# Mutations in a minibinder against Helicobacter FlgN

The target was the flagellar protein FlgN from an unclassified Helicobacter.

Target sequence: MLIKFLSDAISNLEELIKISNLDMQDIKEANHDAIFQRLESKNNAILMFDRNKDLARDAMLKLSKENPNKSIEEILNPEALMLIDKMRDGLKTLREINKNYAKSVVAVYEFYNSLLENIIPSQRDGYSNKLYSKVDLLRIEA

Starting binder sequence: SSEEFIEFLKEALKEVESAVKEKGDEEFEESVEAIKEVLEKAAKSENEEAKEIILALIAQFLKNQFILLD

A model of the two together, with the target as the first chain:
């Protein structure tokens, strides 16, 4: 069971990394609609990763309780240790992507803030319709 | 409500800030602090369309960070 949970968690994490790379590309190009269109897939990858990670952790805790004089590294077979290392590497990759994404979010805000300070928004048919569509998508699902 | 969502984001950013400070990643600490400032200012914005975009982008950042909080 542990190997299955670890393998499934890694698959979920790889999908999340793929989506997060696309999100970072799209935020830099102000292509926010594409980011919001991937929300369902991103939420599913997160949910499945979190569940599989928790199941793997529970399985390892049980093994640790059954072997109180051994470290987890002494208890687990080499395949499980390899999968844990692979998950660790994937999480490190996701961390770096998210650090860069954060910088891009700040840049987007500073751009909007500059426009708002210098140009007082009024009715804009095309732009207002685009933003309204994004709000509708956010309301459809969390 | 919008206020409840904003408060949820503020609490989530507090947790992320603590975790990033523990790891000592100065560049990321600065980025997280900047996002906190952005959230506070966006929460007060009268431009609802820009506010919704910024809040959604911050939420996406936080979704990834919750994976990393263990």
């Amino acid at each position: 069971m542990l190997i299955k949970f670890l393998s499934d968690a890694i698959s979920n994490l790889e999908e999340l990394i793929k989506i997060s790379n696309l999100d970072m590309q799209d935020i830099k190009e102000a292509n926010h609609d594409a980011i919001f269109q991937r929300l369902e897939s991103k939420n599913n990858a997160i949910l499945m990763f979190d569940r599989n990670k928790d199941l793997a952790r529970d399985a390892m805790l049980k093994l640790s309780k059954e072997n109180p004089n051994k470290s987890i590294e002494e208890i687990l077979n080499p395949e499980a240790l390899m999968l844990i290392d692979k998950m660790r590497d994937g999480l490190k990759t996701l961390r770096e992507i998210n650090k860069n994404y954060a910088k891009s979010v700040v840049a987007v805000y500073e751009f909007y803030n500059s426009l708002l300070e210098n140009i007082i928004p009024s009715q804009r048919d095309g732009y207002s319709n685009k933003l309204y569509s994004k709000v509708d998508l956010l309301r459809i699902e969390a | 409500s919008s206020e409840e969502f904003i408060e949820f984001l503020k609490e989530a950013l507090k947790e992320v800030e603590s975790a990033v400070k523990e790891k000592g990643d100065e560049e990321f600490e600065e980025s997280v602090e900047a996002i906190k400032e952005v959230l506070e200012k966006a929460a007060k914005s009268e431009n609802e369309e820009a506010k919704e975009i910024i809040l959604a982008l911050i939420a996406q950042f936080l979704k990834n960070q919750f994976i990393l909080l263990d």

All structures and binding effects described here were computed, and none was measured.

## Round 1: L to E at position 68

Binding was examined for L to E at position 68, and the prediction was a large loss relative to the starting design, the first incumbent. L68, late in the binder's third helix, had rested against target L91, L94 and R95. Glutamate only grazed R95, forming no salt bridge. Placing a charge beside the target's leucines probably sacrificed hydrophobic packing for no return. L68 was retained.

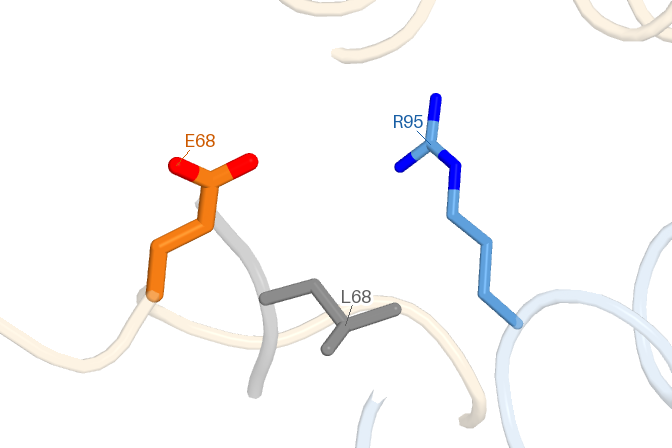
L to E at position 68 near target R95, with the old binder laid onto the new pose, the old side chain gray, the new one orange and target residues blue. These views use one predicted model apiece and draw its polar contacts as dashes; the description keeps to bonds found in a majority of the models.

## Round 2: F to Q at position 61

Changing F to Q at position 61 made predicted binding much weaker. In the third helix, F61 had packed against target N98, Y101 and A102. Glutamine still reached Y101 and A102 and hydrogen-bonded to the N98 backbone, but lost the packing on N98, and nearby hydrogen bonds disappeared. A flexible amide apparently could not replace a broad aromatic face, and F61 stayed.

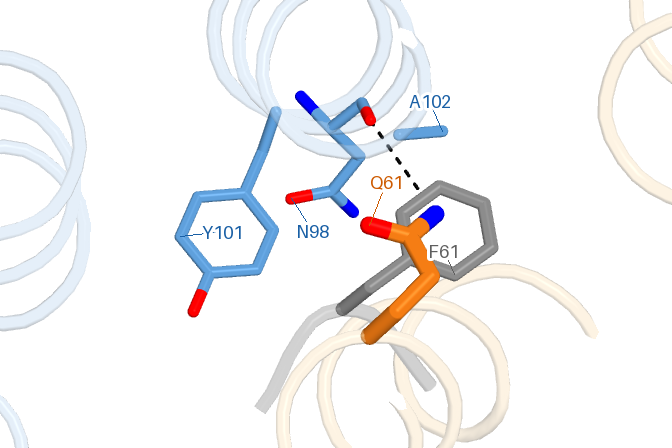
F to Q at position 61, with target N98, Y101 and A102.

## Round 3: A to T at position 56

The mutation A to T at position 56 likely made the binder tighter than the incumbent, according to the prediction. Alanine in this third-helix position had packed only on target F36, whereas threonine also reached L39. The pose shifted, and binder L57 traded target F36 and V105 for I35. The slightly larger side chain may have filled spare room on this hydrophobic surface. The variant became the incumbent.

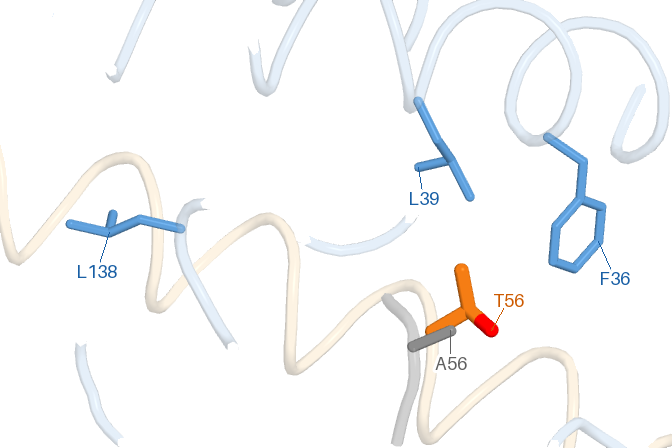
A to T at position 56, with target F36, L39 and L138.

## Round 4: E to Q at position 49 and Q to L at position 60

Combining E to Q at position 49 with Q to L at position 60 gave a predicted loss against the incumbent. Binder E49 had formed a salt bridge with target R124, while neutral glutamine found no stable partner. Leucine at 60 lay against target L39, K42 and Y101, but the backbone hydrogen bond to K42 vanished as the pose moved. Either mutation could have been responsible, and neither was kept.

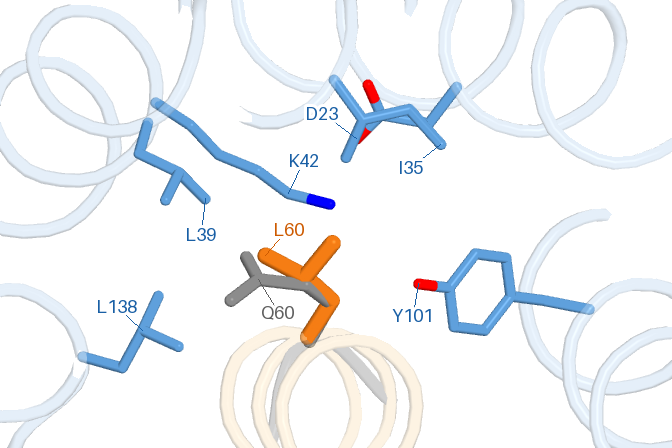
Q to L at position 60, with target residues including L39, K42 and Y101.

## Round 5: L to M at position 68

Replacing L with M at position 68 weakened modelled binding. Methionine kept target L94 and R95 and added N98, but let go of L91. Both replacements at this position had lost L91, suggesting that leucine's branched shape mattered as well as its hydrophobicity. The incumbent stood.

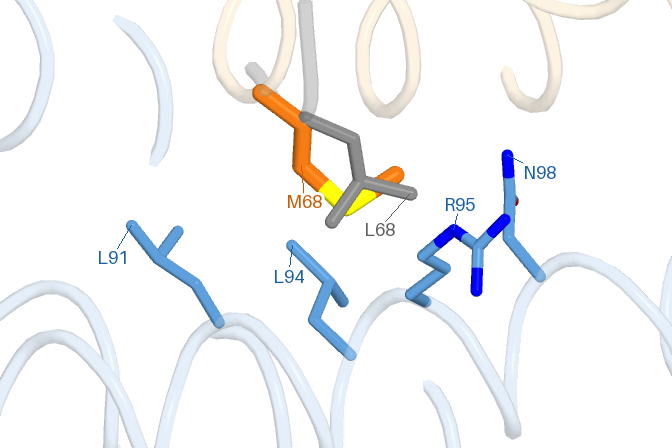
L to M at position 68, with target L91, L94, R95 and N98.

## Round 6: Q to I at position 60

With Q to I at position 60, the binder was predicted to be neither tighter nor looser than the incumbent. In a shifted pose, isoleucine retained target L39 and Y101 and gained F36, while the backbone hydrogen bond to K42 was lost. Added packing may have offset that bond. The tolerance of a hydrophobic residue here hinted that position 49 had contributed to the loss in round 4, although leucine was not tested alone. Q60 remained.

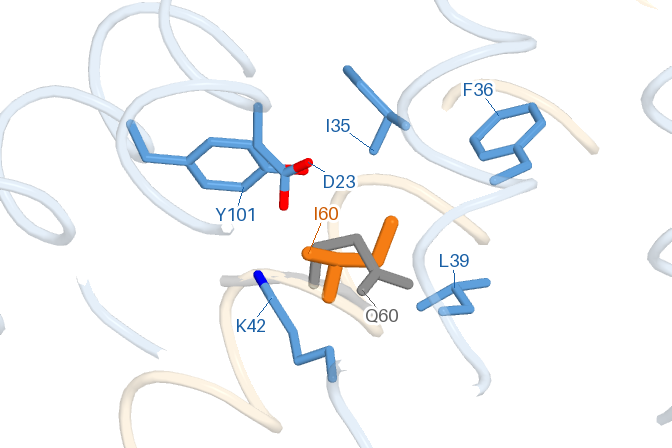
Q to I at position 60, with target residues including F36, L39, K42 and Y101.

## Round 7: N to V at position 64

Binding was examined for N to V at position 64, and the computed result was a gain over the incumbent. This third-helix asparagine had hydrogen-bonded to target S20, K42 and N98 while packing against L94 and N98. Valine kept only the packing. Burying an amide costs its interactions with water, so those bonds may have been worth less than a nonpolar group beside target L94. Salt bridges from binder D25 and E27 also switched partners. V64 was carried forward.

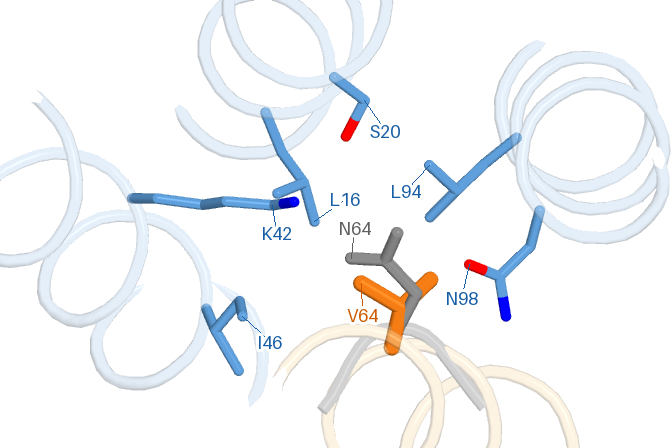
N to V at position 64, with target residues including S20, K42, L94 and N98.

## Round 8: Q to E at position 60

Changing Q to E at position 60 left predicted binding essentially unchanged. In the new incumbent, Q60 touched target L39 and K42 and hydrogen-bonded to N43. Glutamate, in an altered pose, packed on L39 and Y101 and formed a salt bridge with K42. One polar interaction seemed to substitute for another, and the mutation was not adopted.

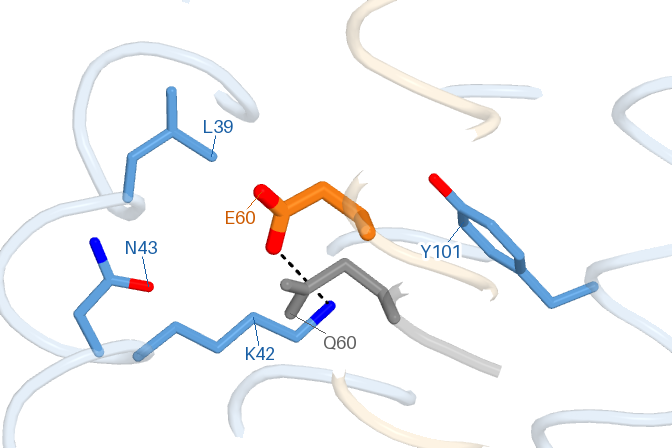
Q to E at position 60, with target L39, K42, N43 and Y101.

## Round 9: F to Y at position 61

The mutation F to Y at position 61 likely made the binder no tighter or looser in the model. Although the pose moved, tyrosine reproduced the packing on target N98, Y101 and A102 and the backbone hydrogen bond to N98. Set beside the glutamine variant, this suggested that the ring mattered and an added hydroxyl did little. F61 was kept.

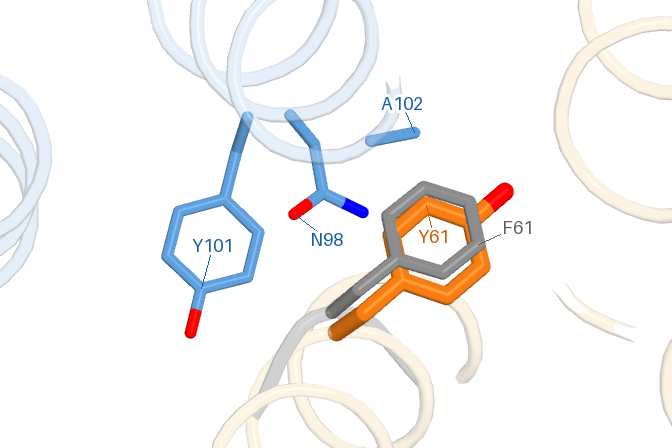
F to Y at position 61, with target N98, Y101 and A102.

## Round 10: F to Y at position 28

For F to Y at position 28, the prediction was parity with the incumbent. F28, in the binder's second helix, lay against target K99. Tyrosine also reached R95, and binder D25 gained a salt bridge to that arginine. Such long, flexible target side chains may offer little reward for extra contact. The incumbent was unchanged.

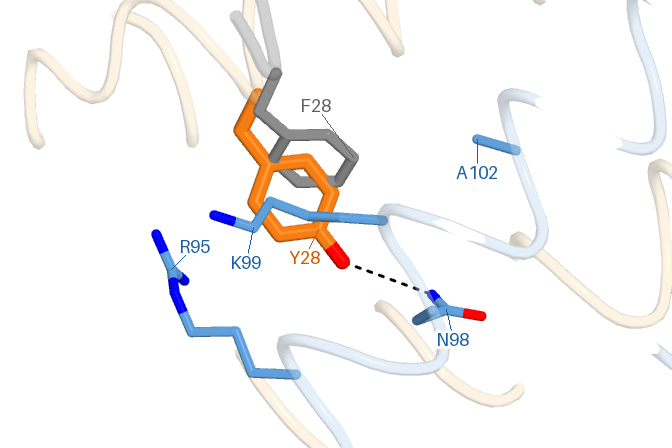
F to Y at position 28, with target R95, N98, K99 and A102.

## Round 11: E to I at position 48 and I to S at position 53

Together, E to I at position 48 and I to S at position 53 made no clear difference to computed binding. Neither residue at 48, near the start of the third helix, engaged the target consistently. Binder I53 had packed against target H32, F36 and Y112, of which serine kept only F36. That packing may have been dispensable, unless the other mutation compensated. Neither was retained.

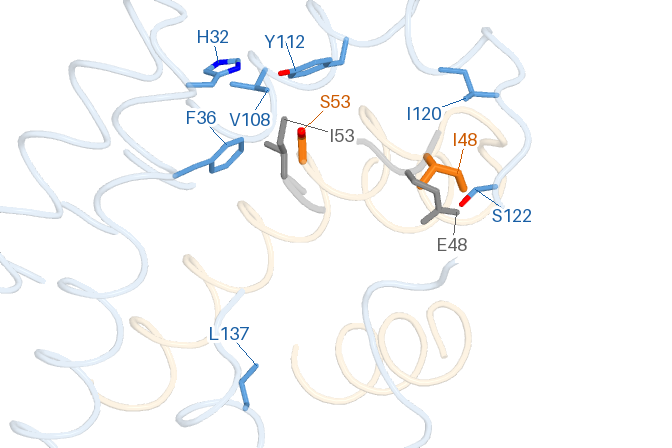
I to S at position 53 and E to I at position 48, with target residues including H32, F36 and Y112.

## Round 12: Q to M at position 65 and D to N at position 70

Pairing Q to M at position 65 with D to N at position 70 was predicted to give a tighter binder than the incumbent. Binder Q65 had hydrogen-bonded to target N98, which methionine merely brushed. The binder's terminal D70 had formed a salt bridge with target K53 but sat close to the acidic D50 and D54. Asparagine removed that like-charge proximity and made a backbone hydrogen bond to K53. Relief of repulsion was a plausible explanation, but neither mutation was isolated. Both entered the incumbent.

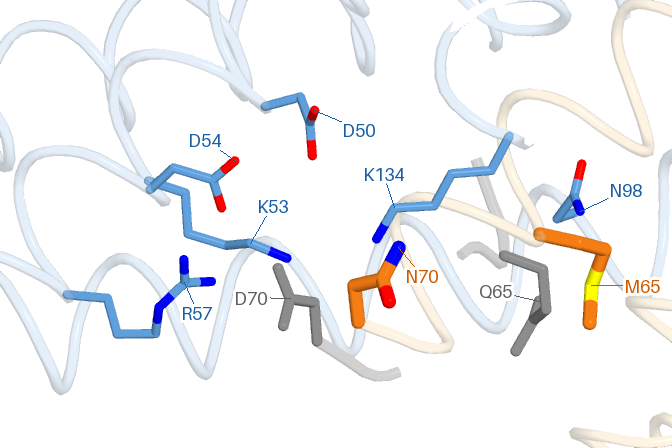
D to N at position 70 and Q to M at position 65, with target residues including D50, K53, D54 and N98.

## Round 13: A to V at position 42 and N to D at position 70

Binding was examined for A to V at position 42 with N to D at position 70, and the modelled result matched the incumbent. Alanine and valine alike, in the second helix, only skimmed target Y109. The restored aspartate again approached target D50 and D54, but formed salt bridges with K53 and R57. Attraction may have balanced repulsion, which cautioned against crediting the previous gain to N70 alone. A42 and N70 stayed.

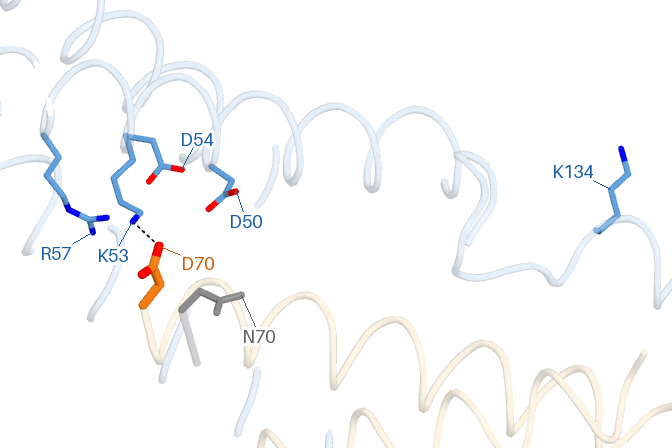
N to D at position 70, with target residues including D50, K53, D54 and R57.

## Round 14: I to V at position 35 and I to Y at position 67

Introducing I to V at position 35 and I to Y at position 67 made predicted binding far weaker. Binder I35, in the second helix, had spanned target A102 and V105, and the shorter valine lost V105. In the third helix, I67 had packed on target I46, F49 and D50. Tyrosine kept F49 but otherwise lay against K53, L91 and L94, and the pose changed. A gap at 35, excess bulk at 67, or both could have explained the loss. Both isoleucines were retained.

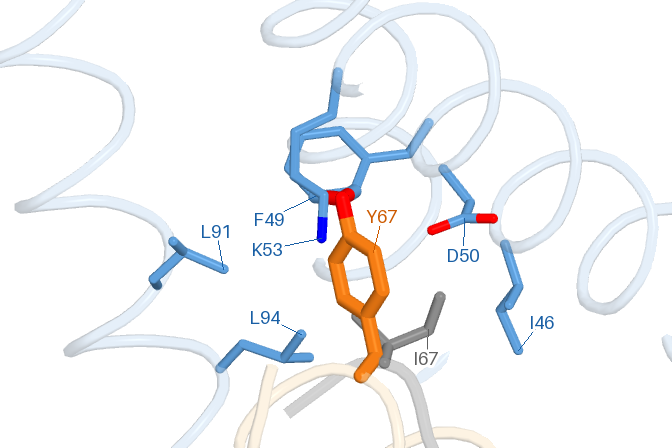
I to Y at position 67, with target I46, F49, D50, K53, L91 and L94.

## Round 15: A to L at position 34

With A to L at position 34, the binder was expected to be about as tight as the incumbent. Leucine turned a marginal contact between the second helix and target V106 into fuller packing. The site may have been too peripheral for that to matter, and A34 remained.

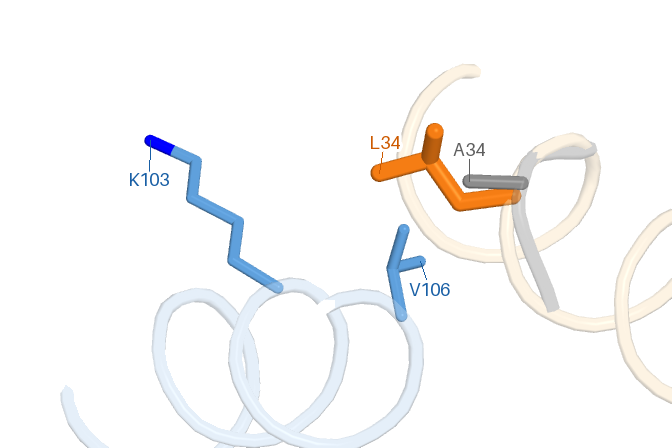
A to L at position 34, with target K103 and V106.

## Round 16: I to T at position 53 and M to Y at position 65

For I to T at position 53 with M to Y at position 65, the computed result was a loss relative to the incumbent. Threonine kept target Y112 and exchanged H32 for F36. Tyrosine, like methionine, scarcely met target N98. These contacts did not explain the loss. The earlier tolerance of serine at 53 cast some suspicion on binder Y65, without isolating it. Both mutations were discarded.

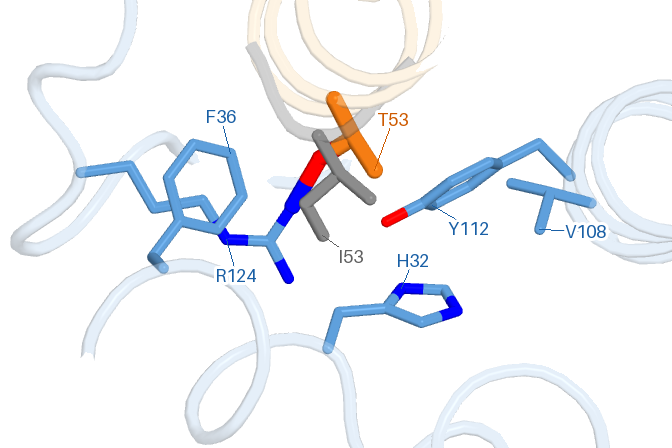
I to T at position 53, with target residues including H32, F36 and Y112.

## Round 17: F to Y at position 8

Changing F to Y at position 8 left modelled binding about the same. F8, in the binder's first helix, had rested on target Y132 and L137, whereas tyrosine held no lasting contact in the shifted pose. This region near the target's C terminus seemed to contribute little. F8 was kept.

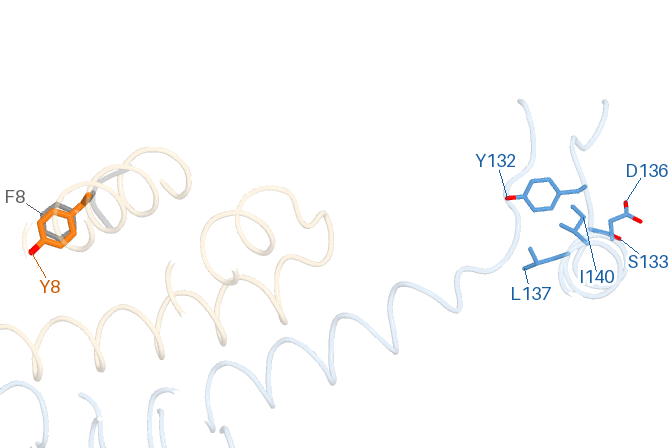
F to Y at position 8, with target residues including Y132 and L137.

## Round 18: F to Q at position 66

The mutation F to Q at position 66 likely made the binder neither tighter nor looser, by prediction. This third-helix phenylalanine had packed on target L137, and glutamine found no consistent partner. The pose moved, and binder F8 and K63 also released L137, again suggesting that this contact was optional. The incumbent was retained.

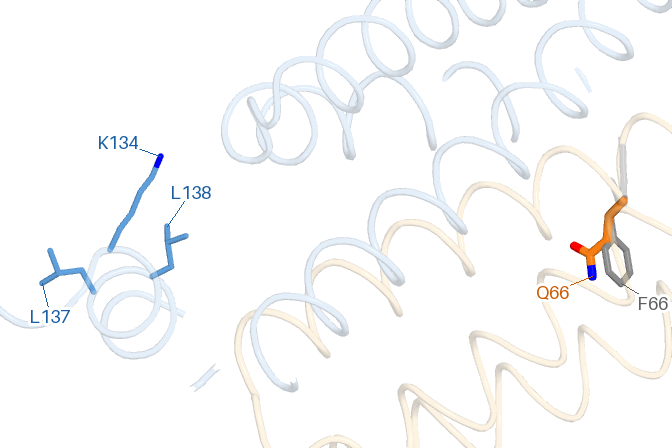
F to Q at position 66, with target K134, L137 and L138.

## Round 19: E to D at position 46 and I to L at position 67

Binding was examined for E to D at position 46 with I to L at position 67, and the prediction was parity with the incumbent. The shorter aspartate, in a binder loop, lost faint contacts with target I119 and I120. Leucine preserved the packing on target I46, F49 and D50, consistent with a site suited to an aliphatic residue of that size. Neither mutation was adopted.

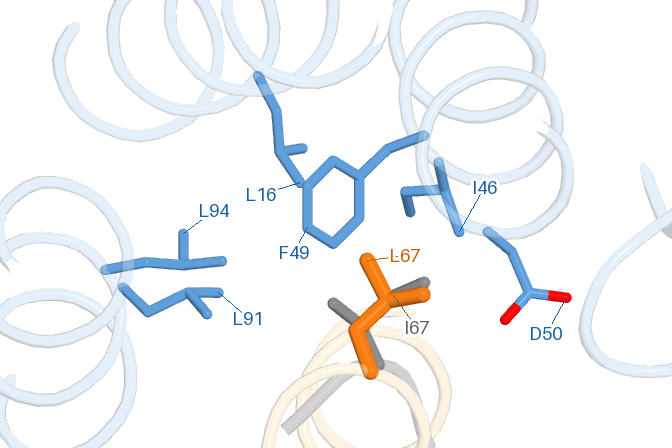
I to L at position 67, with target residues including I46, F49 and D50.

## Final design and interface preferences

The best design was the incumbent from round 12, carrying T56, V64, M65 and N70. It was predicted to bind far better than the starting design, with a confidently modelled interface.

Final binder sequence: SSEEFIEFLKEALKEVESAVKEKGDEEFEESVEAIKEVLEKAAKSENEEAKEIILTLIAQFLKVMFILLN

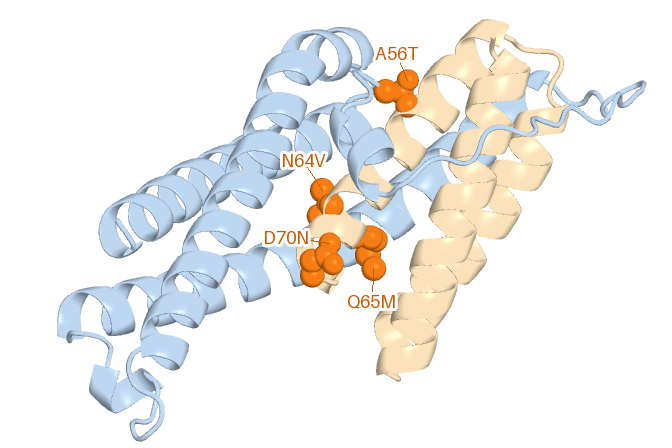
The final complex, with the target pale blue, the binder pale orange and side chains that differ from the start as orange spheres.

The predictions favored a well-fitted, largely nonpolar face on the binder's third helix. They called for leucine at 68 against target L91, L94 and R95, and an aromatic ring at 61 against target N98, Y101 and A102. They preferred valine to asparagine at 64, beside target L94, and threonine to alanine at 56, beside target F36 and L39. Isoleucine or leucine suited 67, over target I46 and F49. Binder L57 and V38 packed against the target helix bearing Y101 and Y109 but were never varied. M65 and N70 were favored only as a pair.

Position 60 accepted glutamine, glutamate or isoleucine, and the tested changes at 8, 28, 34 and 66 had little predicted effect. The predictions argued against glutamate or methionine at 68, glutamine at 61, and the combination of valine at 35 with tyrosine at 67. The pairs Q49 with L60 and T53 with Y65 were also disfavored. Overall, they rewarded close fit to the target's hydrophobic patches more than additional polar or peripheral contacts.